Engineer: The target is the CRISPR-associated endoribonuclease Cas2 from Sulfurimonadaceae.

Target sequence: MLKRYLITYDIPLSKRRTKVHDLLQGYGFRVNDSVFEITVAASQIETLTAKLEALIKPKDDSVRIYSLCLSCAKVAFALGKEPTPFEAQDTQI

Starting minibinder: SIEEERRAFLRELRREARRIKREARRRGLSKKELRRRLARLARRLARKYGIKLPAPPELQEGENPMQVFAELTRGGRTVRMNIIINLNQ

The predicted pose of the binder on its target:
């Protein structure tokens, strides 16, 4: 079962920020400089969280992880040039 | 149309992925090797169809299902896909 998260981060050191960005691209889509719309198997959220924790420096960095239910994601919307939140279609092959 | 291109890409990807899965089962290939072959397939077909993969599919380690995030852009419109491949055959 896939779960949806919004992950935001504030990481001043460019090297660490790039590592976090590169990690999160494997689990979803970036929607602005420090925000990702994440879709991950329920069994993998702890692994993703552990990888994030290993990359950050707690004294300087912050990461926020918001869990979204399916119905909440369906009614999400964006203003301006941004695409509809969580618009990616899940396609089983 | 962009939807026709998306469907064609997914149809070819599904067909070739099934072939790779059948061969992996027949030959007893590891899940790691199966993922590697599916990632190469996804990259090859994405290139053929002009589809962007924001990150290499190999970034996920040992996860099942395997996920491939892809973007198809035409005329300023983008269709995003989360392609889910079950590695248990």
């Amino acid at each position: 079962m896939l779960k949806r998260y919004l992950i935001t981060y504030d990481i001043p050191l460019s090297k660490r920020r790039t590592k976090v960005h590169d990690l999160l691209q494997g689990y979803g889509f970036r929607v602005n400089d420090s925000v990702f719309e994440i879709t991950v198997a329920a069994s993998q959220i702890e692994t993703l969280t552990a990888k994030l924790e290993a990359l950050i420096k707690p004294k300087d960095d912050s990461v926020r992880i918001y869990s979204l239910c399916l119905s909440c994601a369906k009614v999400a919307f964006a203003l301006g040039k941004e695409p509809t939140p969580f618009e990616a279609q899940d396609t089983q092959i | 149309s962009i939807e026709e291109e998306r469907r064609a890409f997914l149809r070819e990807l599904r067909r070739e992925a099934r072939r790779i899965k059948r061969e992996a089962r027949r030959r007893g290939l590891s899940k790691k090797e199966l993922r590697r072959r599916l990632a190469r397939l996804a990259r090859r077909l994405a290139r053929k169809y002009g589809i962007k993969l924001p990150a290499p599919p190999e970034l996920q380690e040992g996860e099942n299902p395997m996920q491939v995030f892809a973007e198809l852009t035409r005329g300023g419109r983008t269709v995003r896909m989360n392609i889910i491949i079950n590695l248990n055959q």

Analyst: All structures and binding changes here are computed predictions, not measurements.

Engineer: The first mutant is Q60K/Q67K/I85A. Binder Gln60 and Gln67 hydrogen-bond to the target backbone at Gly26 and Thr39 respectively, and binder Ile85 rests against target Ile93. How does it fare?

Analyst: It ranks lower, so the starting design remains the incumbent. No reliable pose emerges, but lysines may fit those backbone sites poorly, and alanine offers less hydrophobic surface.

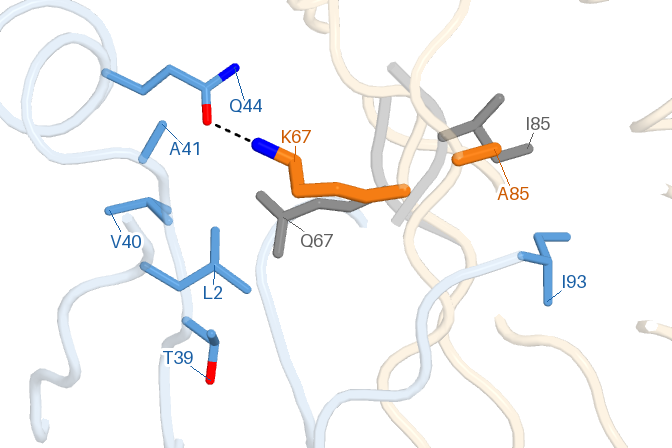
Q67K and I85A near target Thr39 and Ile93, with old side chains gray, new ones orange and target residues blue. In every panel, a dashed line is a polar contact in that particular model; only those that persist from model to model count as bonds in the text.

Engineer: What about Q60M/E61Q/E71I? In the binder's loop, Gln60 touches target Gly26 and Tyr27, while Glu61 has no steady partner. Glu71, on the first strand, meets target Phe29.

Analyst: These are predicted to be tolerated, ranking about level, and the incumbent stays. Met60 trades its hydrogen bond for packing on target Gly26, Gln61 bonds to target Lys51, and Ile71 still meets Phe29. Gains and losses may cancel.

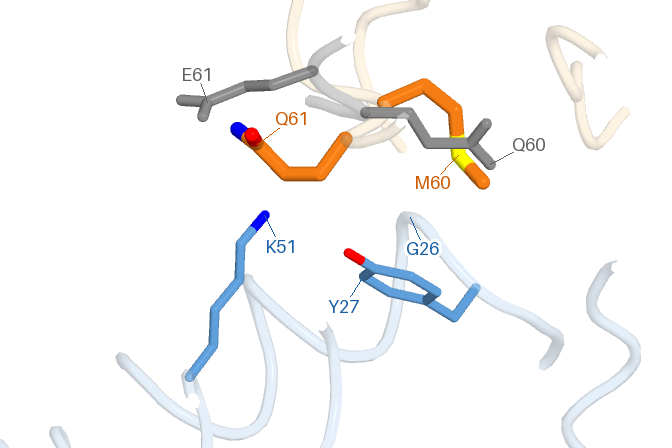
Q60M and E61Q beside target Gly26, Tyr27 and Lys51.

Engineer: And N64P/I84F? Binder Asn64 has no lasting contact. Ile84, on the second strand, lies against target Leu2, Asp90 and Gln92.

Analyst: This mutant ranks lower. Phe84 adds target Thr39, but Pro64 only grazes target Gln44, and binder Glu63 loses its hydrogen bond to target Tyr27. Proline may distort the loop.

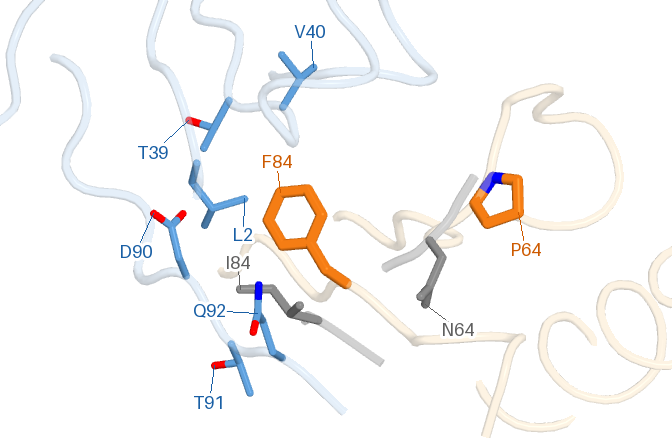
I84F and N64P, with target Leu2, Thr39 and Gln92.

Engineer: In L10I/A55I/N82G, binder Leu10 touches target Thr91, and binder Ala55 touches target Gln25. Binder Asn82 bonds to target Asp90 and pairs backbones with target Gln89 and Thr91.

Analyst: The set is predicted to be severely damaging, with no dependable pose. Glycine removes a bonding side chain and may loosen the paired strand, though the other substitutions could contribute.

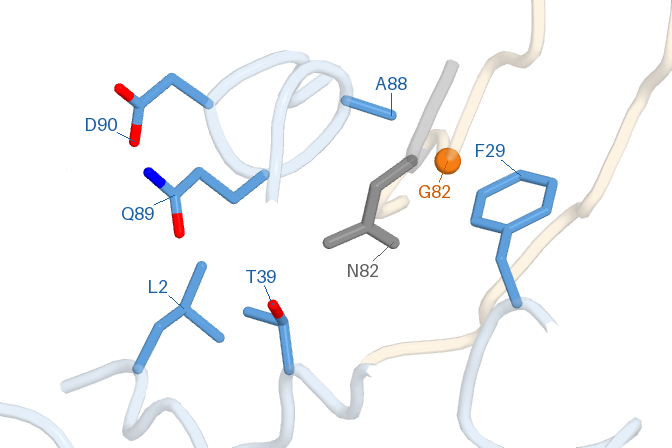
N82G near target Gln89 and Asp90.

Engineer: How does P54N/Q60V/R80S do? Binder Pro54 brushes target Gln25 and Phe29, Gln60 bonds to target Gly26, and Arg80 leans on target Phe29 and Ala88.

Analyst: It ranks lower, and its placement is uncertain. Valine cannot make glutamine's hydrogen bond, and serine is probably too short to cover target Phe29.

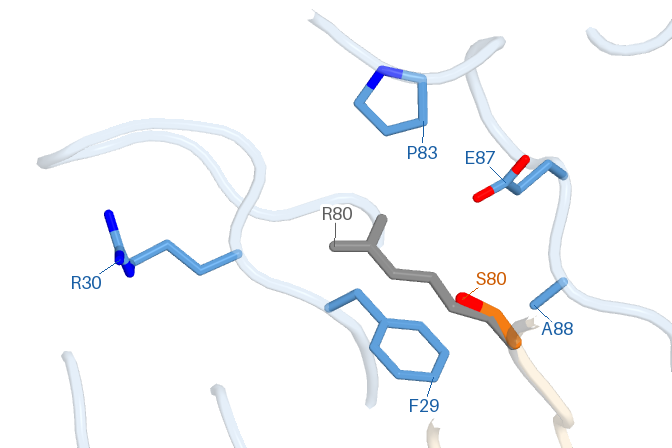
R80S, laid onto the earlier design's pose, near target Phe29, Glu87 and Ala88.

Engineer: Consider P54L/I84F/N86D. Binder Pro54 skims target Phe29, Ile84 contacts target Leu2, Asp90 and Gln92, and Asn86 hardly reaches target Gln92 and Ile93.

Analyst: The combination ranks higher and becomes the incumbent. Leu54 settles against target Phe29, Phe84 extends to target Thr39 and Val40, and Asp86 pairs backbones with target Ile93. Larger hydrophobic side chains plausibly fill the interface better, but I84F also appears in a lower-ranking mutant, so it cannot take sole credit.

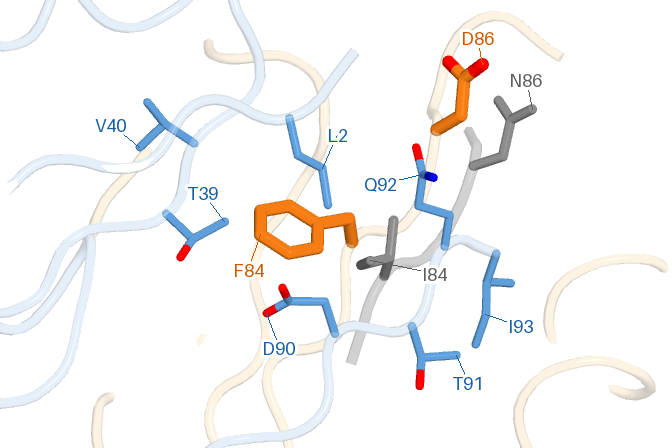
I84F and N86D with target Thr39, Val40 and Ile93.

Engineer: From there, N64R/R80W/F84L? Binder Asn64 grazes target Ser43 and Gln44, Arg80 covers target Phe29 and Ala88, and Phe84 spans the patch around target Leu2 and Val40.

Analyst: That ranks far lower, without a trustworthy pose. Leucine may underfill the patch, or tryptophan may crowd its site.

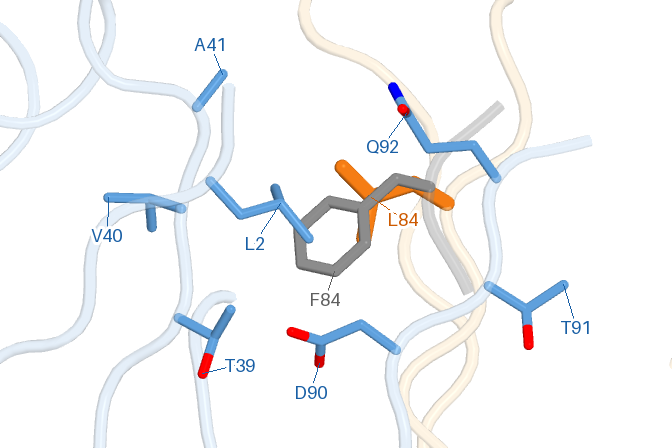
F84L near target Leu2, Thr39 and Val40.

Engineer: What of I85Q/D86N? Both binder residues meet target Ile93, Ile85 by packing and Asp86 through its backbone.

Analyst: The pair is predicted to be very damaging, and no clear pose results. Asn86 merely restores the starting residue, so I suspect the polar glutamine at a hydrophobic position.

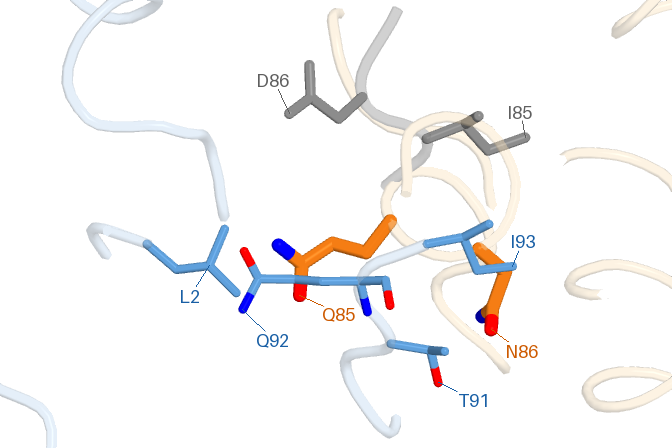
I85Q and D86N, laid onto the earlier design's pose, near target Gln92 and Ile93.

Engineer: Take Q60E/F69Y/I83V. Binder Gln60 bonds to target Gly26, Phe69 lies across target Gly26 through Phe29, and Ile83 touches target Ile93.

Analyst: It ranks much lower and cannot be placed reliably. Glutamate lacks glutamine's hydrogen-bond donor, tyrosine adds a hydroxyl, and valine trims the packing. Any of these could matter.

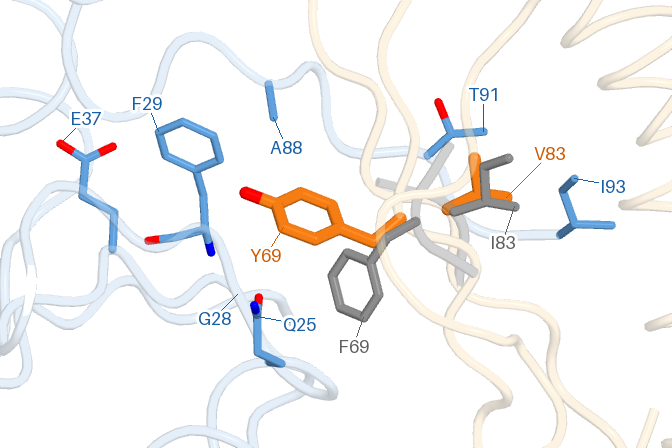
F69Y and I83V with target Gly28, Phe29 and Ile93.

Engineer: And N64P/R80K? Binder Asn64 lightly touches target Ser43 and Gln44, while Arg80 sits on target Phe29 and Ala88.

Analyst: This is predicted to be strongly damaging, with the pose unresolved. Both mutants carrying Pro64 rank lower, which suggests the loop dislikes proline there, though the lysine's effect is not isolated.

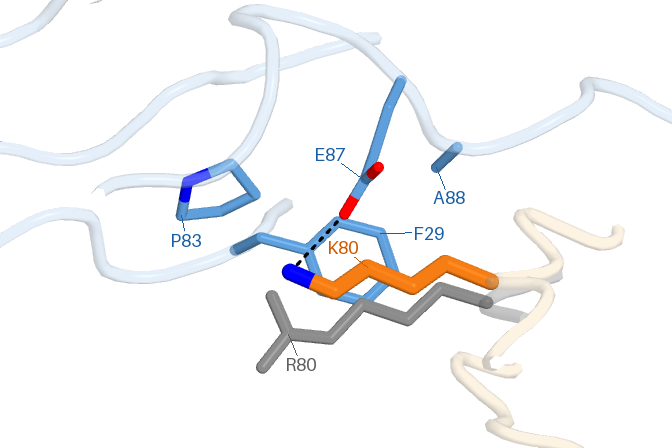
R80K near target Phe29, Glu87 and Ala88.

Engineer: How about E63Y/I85M? Binder Glu63 hydrogen-bonds to target Tyr27 and Gln44 and forms a salt bridge with target Lys51. Binder Ile85 contacts target Ile93.

Analyst: The mutant ranks lower. Tyr63 bonds to target Tyr27 and Lys51, and Met85 still reaches Ile93. The cost may lie in the lost charge pair, or in giving up isoleucine, whose branching favors strands.

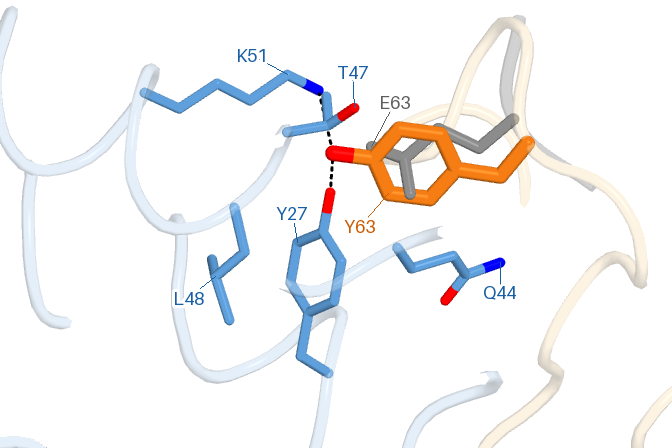
E63Y beside target Tyr27, Gln44 and Lys51.

Engineer: With P65S/Q67F, binder Pro65 starts against target Ala41 and Gln44, and Gln67 bonds to the backbone of target Thr39.

Analyst: It ranks far lower, and no convincing pose is found. Phenylalanine cannot supply that bond, and serine may slacken the loop.

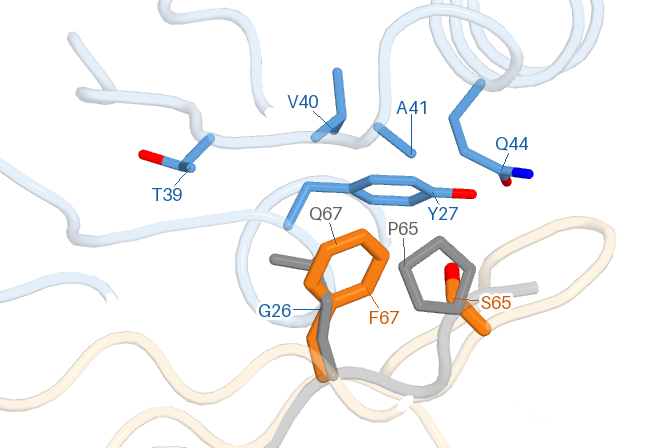
Q67F and P65S near target Thr39, Ala41 and Gln44.

Engineer: What does E63K/F69Y do? Binder Glu63 pairs with target Lys51, and Phe69 covers target Gly26 through Phe29.

Analyst: It is predicted to be damaging. Tyr69 gains hydrogen bonds to the target backbone, and Lys63 bonds to target Gly26, but the salt bridge disappears. Positive charge near Lys51 is probably unfavorable, and the new bonds may not repay burying a hydroxyl.

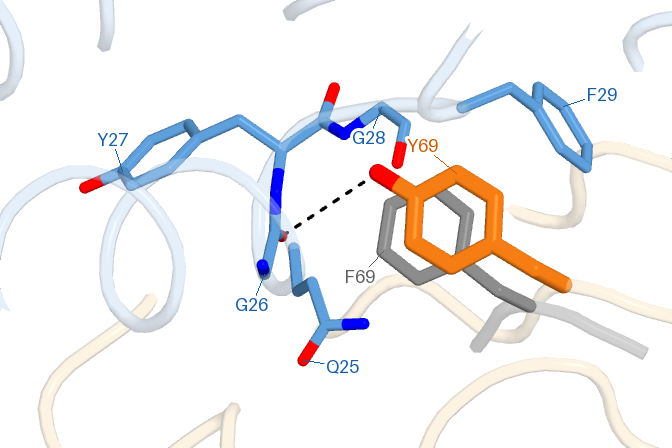
F69Y against target Gly26, Tyr27, Gly28 and Phe29.

Engineer: And R14K/F69V/T73V? Arg14, on the binder's first helix, touches target Ile93 and bonds to the backbone of target Gln92. Binder Phe69 covers target Gly26 through Phe29, and binder Thr73 has no steady contact.

Analyst: This mutant ranks far higher and is the new incumbent. Lys14 keeps only the packing, Val69 covers the same stretch, and Val73 still lacks a partner. Binder Gln67 now also packs against target Tyr27 and bonds to its backbone. The smaller Val69 may let the strand sit closer, and both valines may stabilize it, but their contributions are not separated.

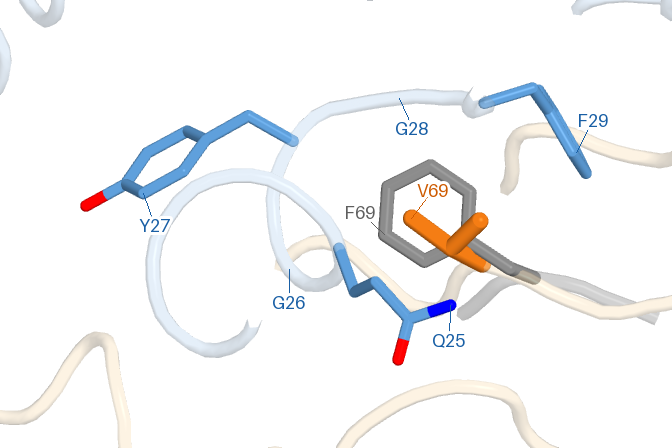
F69V against target Gly26, Tyr27, Gly28 and Phe29.

Engineer: What about Q67N/M81F? Binder Gln67 bonds to the target backbone at Tyr27 and Thr39, and Met81 just brushes target Phe29, Ala88 and Gln89.

Analyst: The pair is predicted to be tolerated, with no clear gain, so the incumbent holds. Asn67 bonds to target Gln44 instead, perhaps compensating, and Phe81 remains marginal.

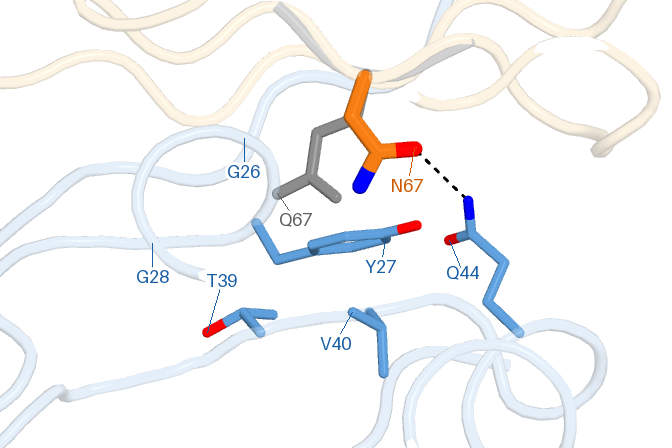
Q67N near target Tyr27, Thr39 and Gln44.

Engineer: How does K21R/R80K fare? Lys21, on the binder's first helix, bonds to the backbone of target Ile93, and Arg80 rests on target Phe29 and Ala88.

Analyst: It is predicted to be advantageous and takes over as incumbent. Arg21 keeps the bond, while Lys80 retains the packing and adds a salt bridge to target Glu87, a plausible source of the gain. That also points toward proline as the trouble in N64P/R80K.

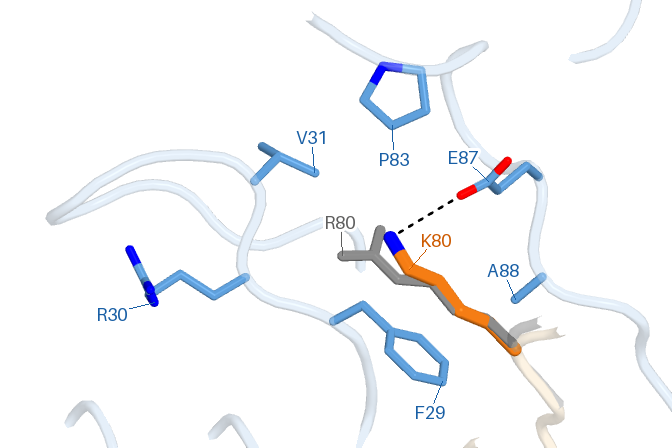
R80K with target Phe29, Glu87 and Ala88.

Engineer: Which design is best overall?

Analyst: The one carrying R14K/K21R/P54L/F69V/T73V/R80K/I84F/N86D. It ranks far higher than the start, with a confidently predicted interface.

Its sequence: SIEEERRAFLRELKREARRIRREARRRGLSKKELRRRLARLARRLARKYGIKLLAPPELQEGENPMQVVAELVRGGRTVKMNIFIDLNQ

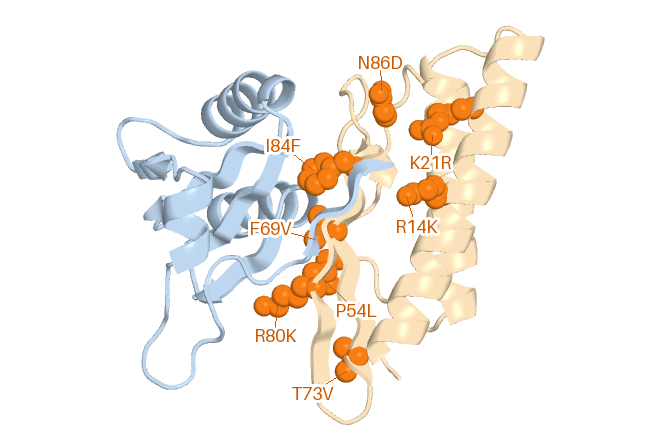
The final complex, with the target pale blue, the binder pale orange and side chains that differ from the start as orange spheres.

Engineer: What does this target want from a binder?

Analyst: The predictions favor a strand that pairs with the target's tail, Gln89 to Ile93. Along it, they favor binder Lys80 near target Glu87, Asn82 bonding to target Asp90, and aromatic Phe84 over target Leu2, Thr39 and Val40, with isoleucines at binder positions 83 and 85.

Around target Gly26 to Phe29, they favor aliphatic side chains at binder positions 54 and 69, with amides at 60 and 67 for hydrogen bonding. The binder's loop does best keeping Pro65, and acidic Glu63 facing target Lys51.

Because the substitutions come in groups, single-position lessons remain inferences. On that footing, the predictions disfavor a binder with proline at 64, tyrosine at 69, glycine at 82, a small or polar residue at 85, or no negative charge at 63.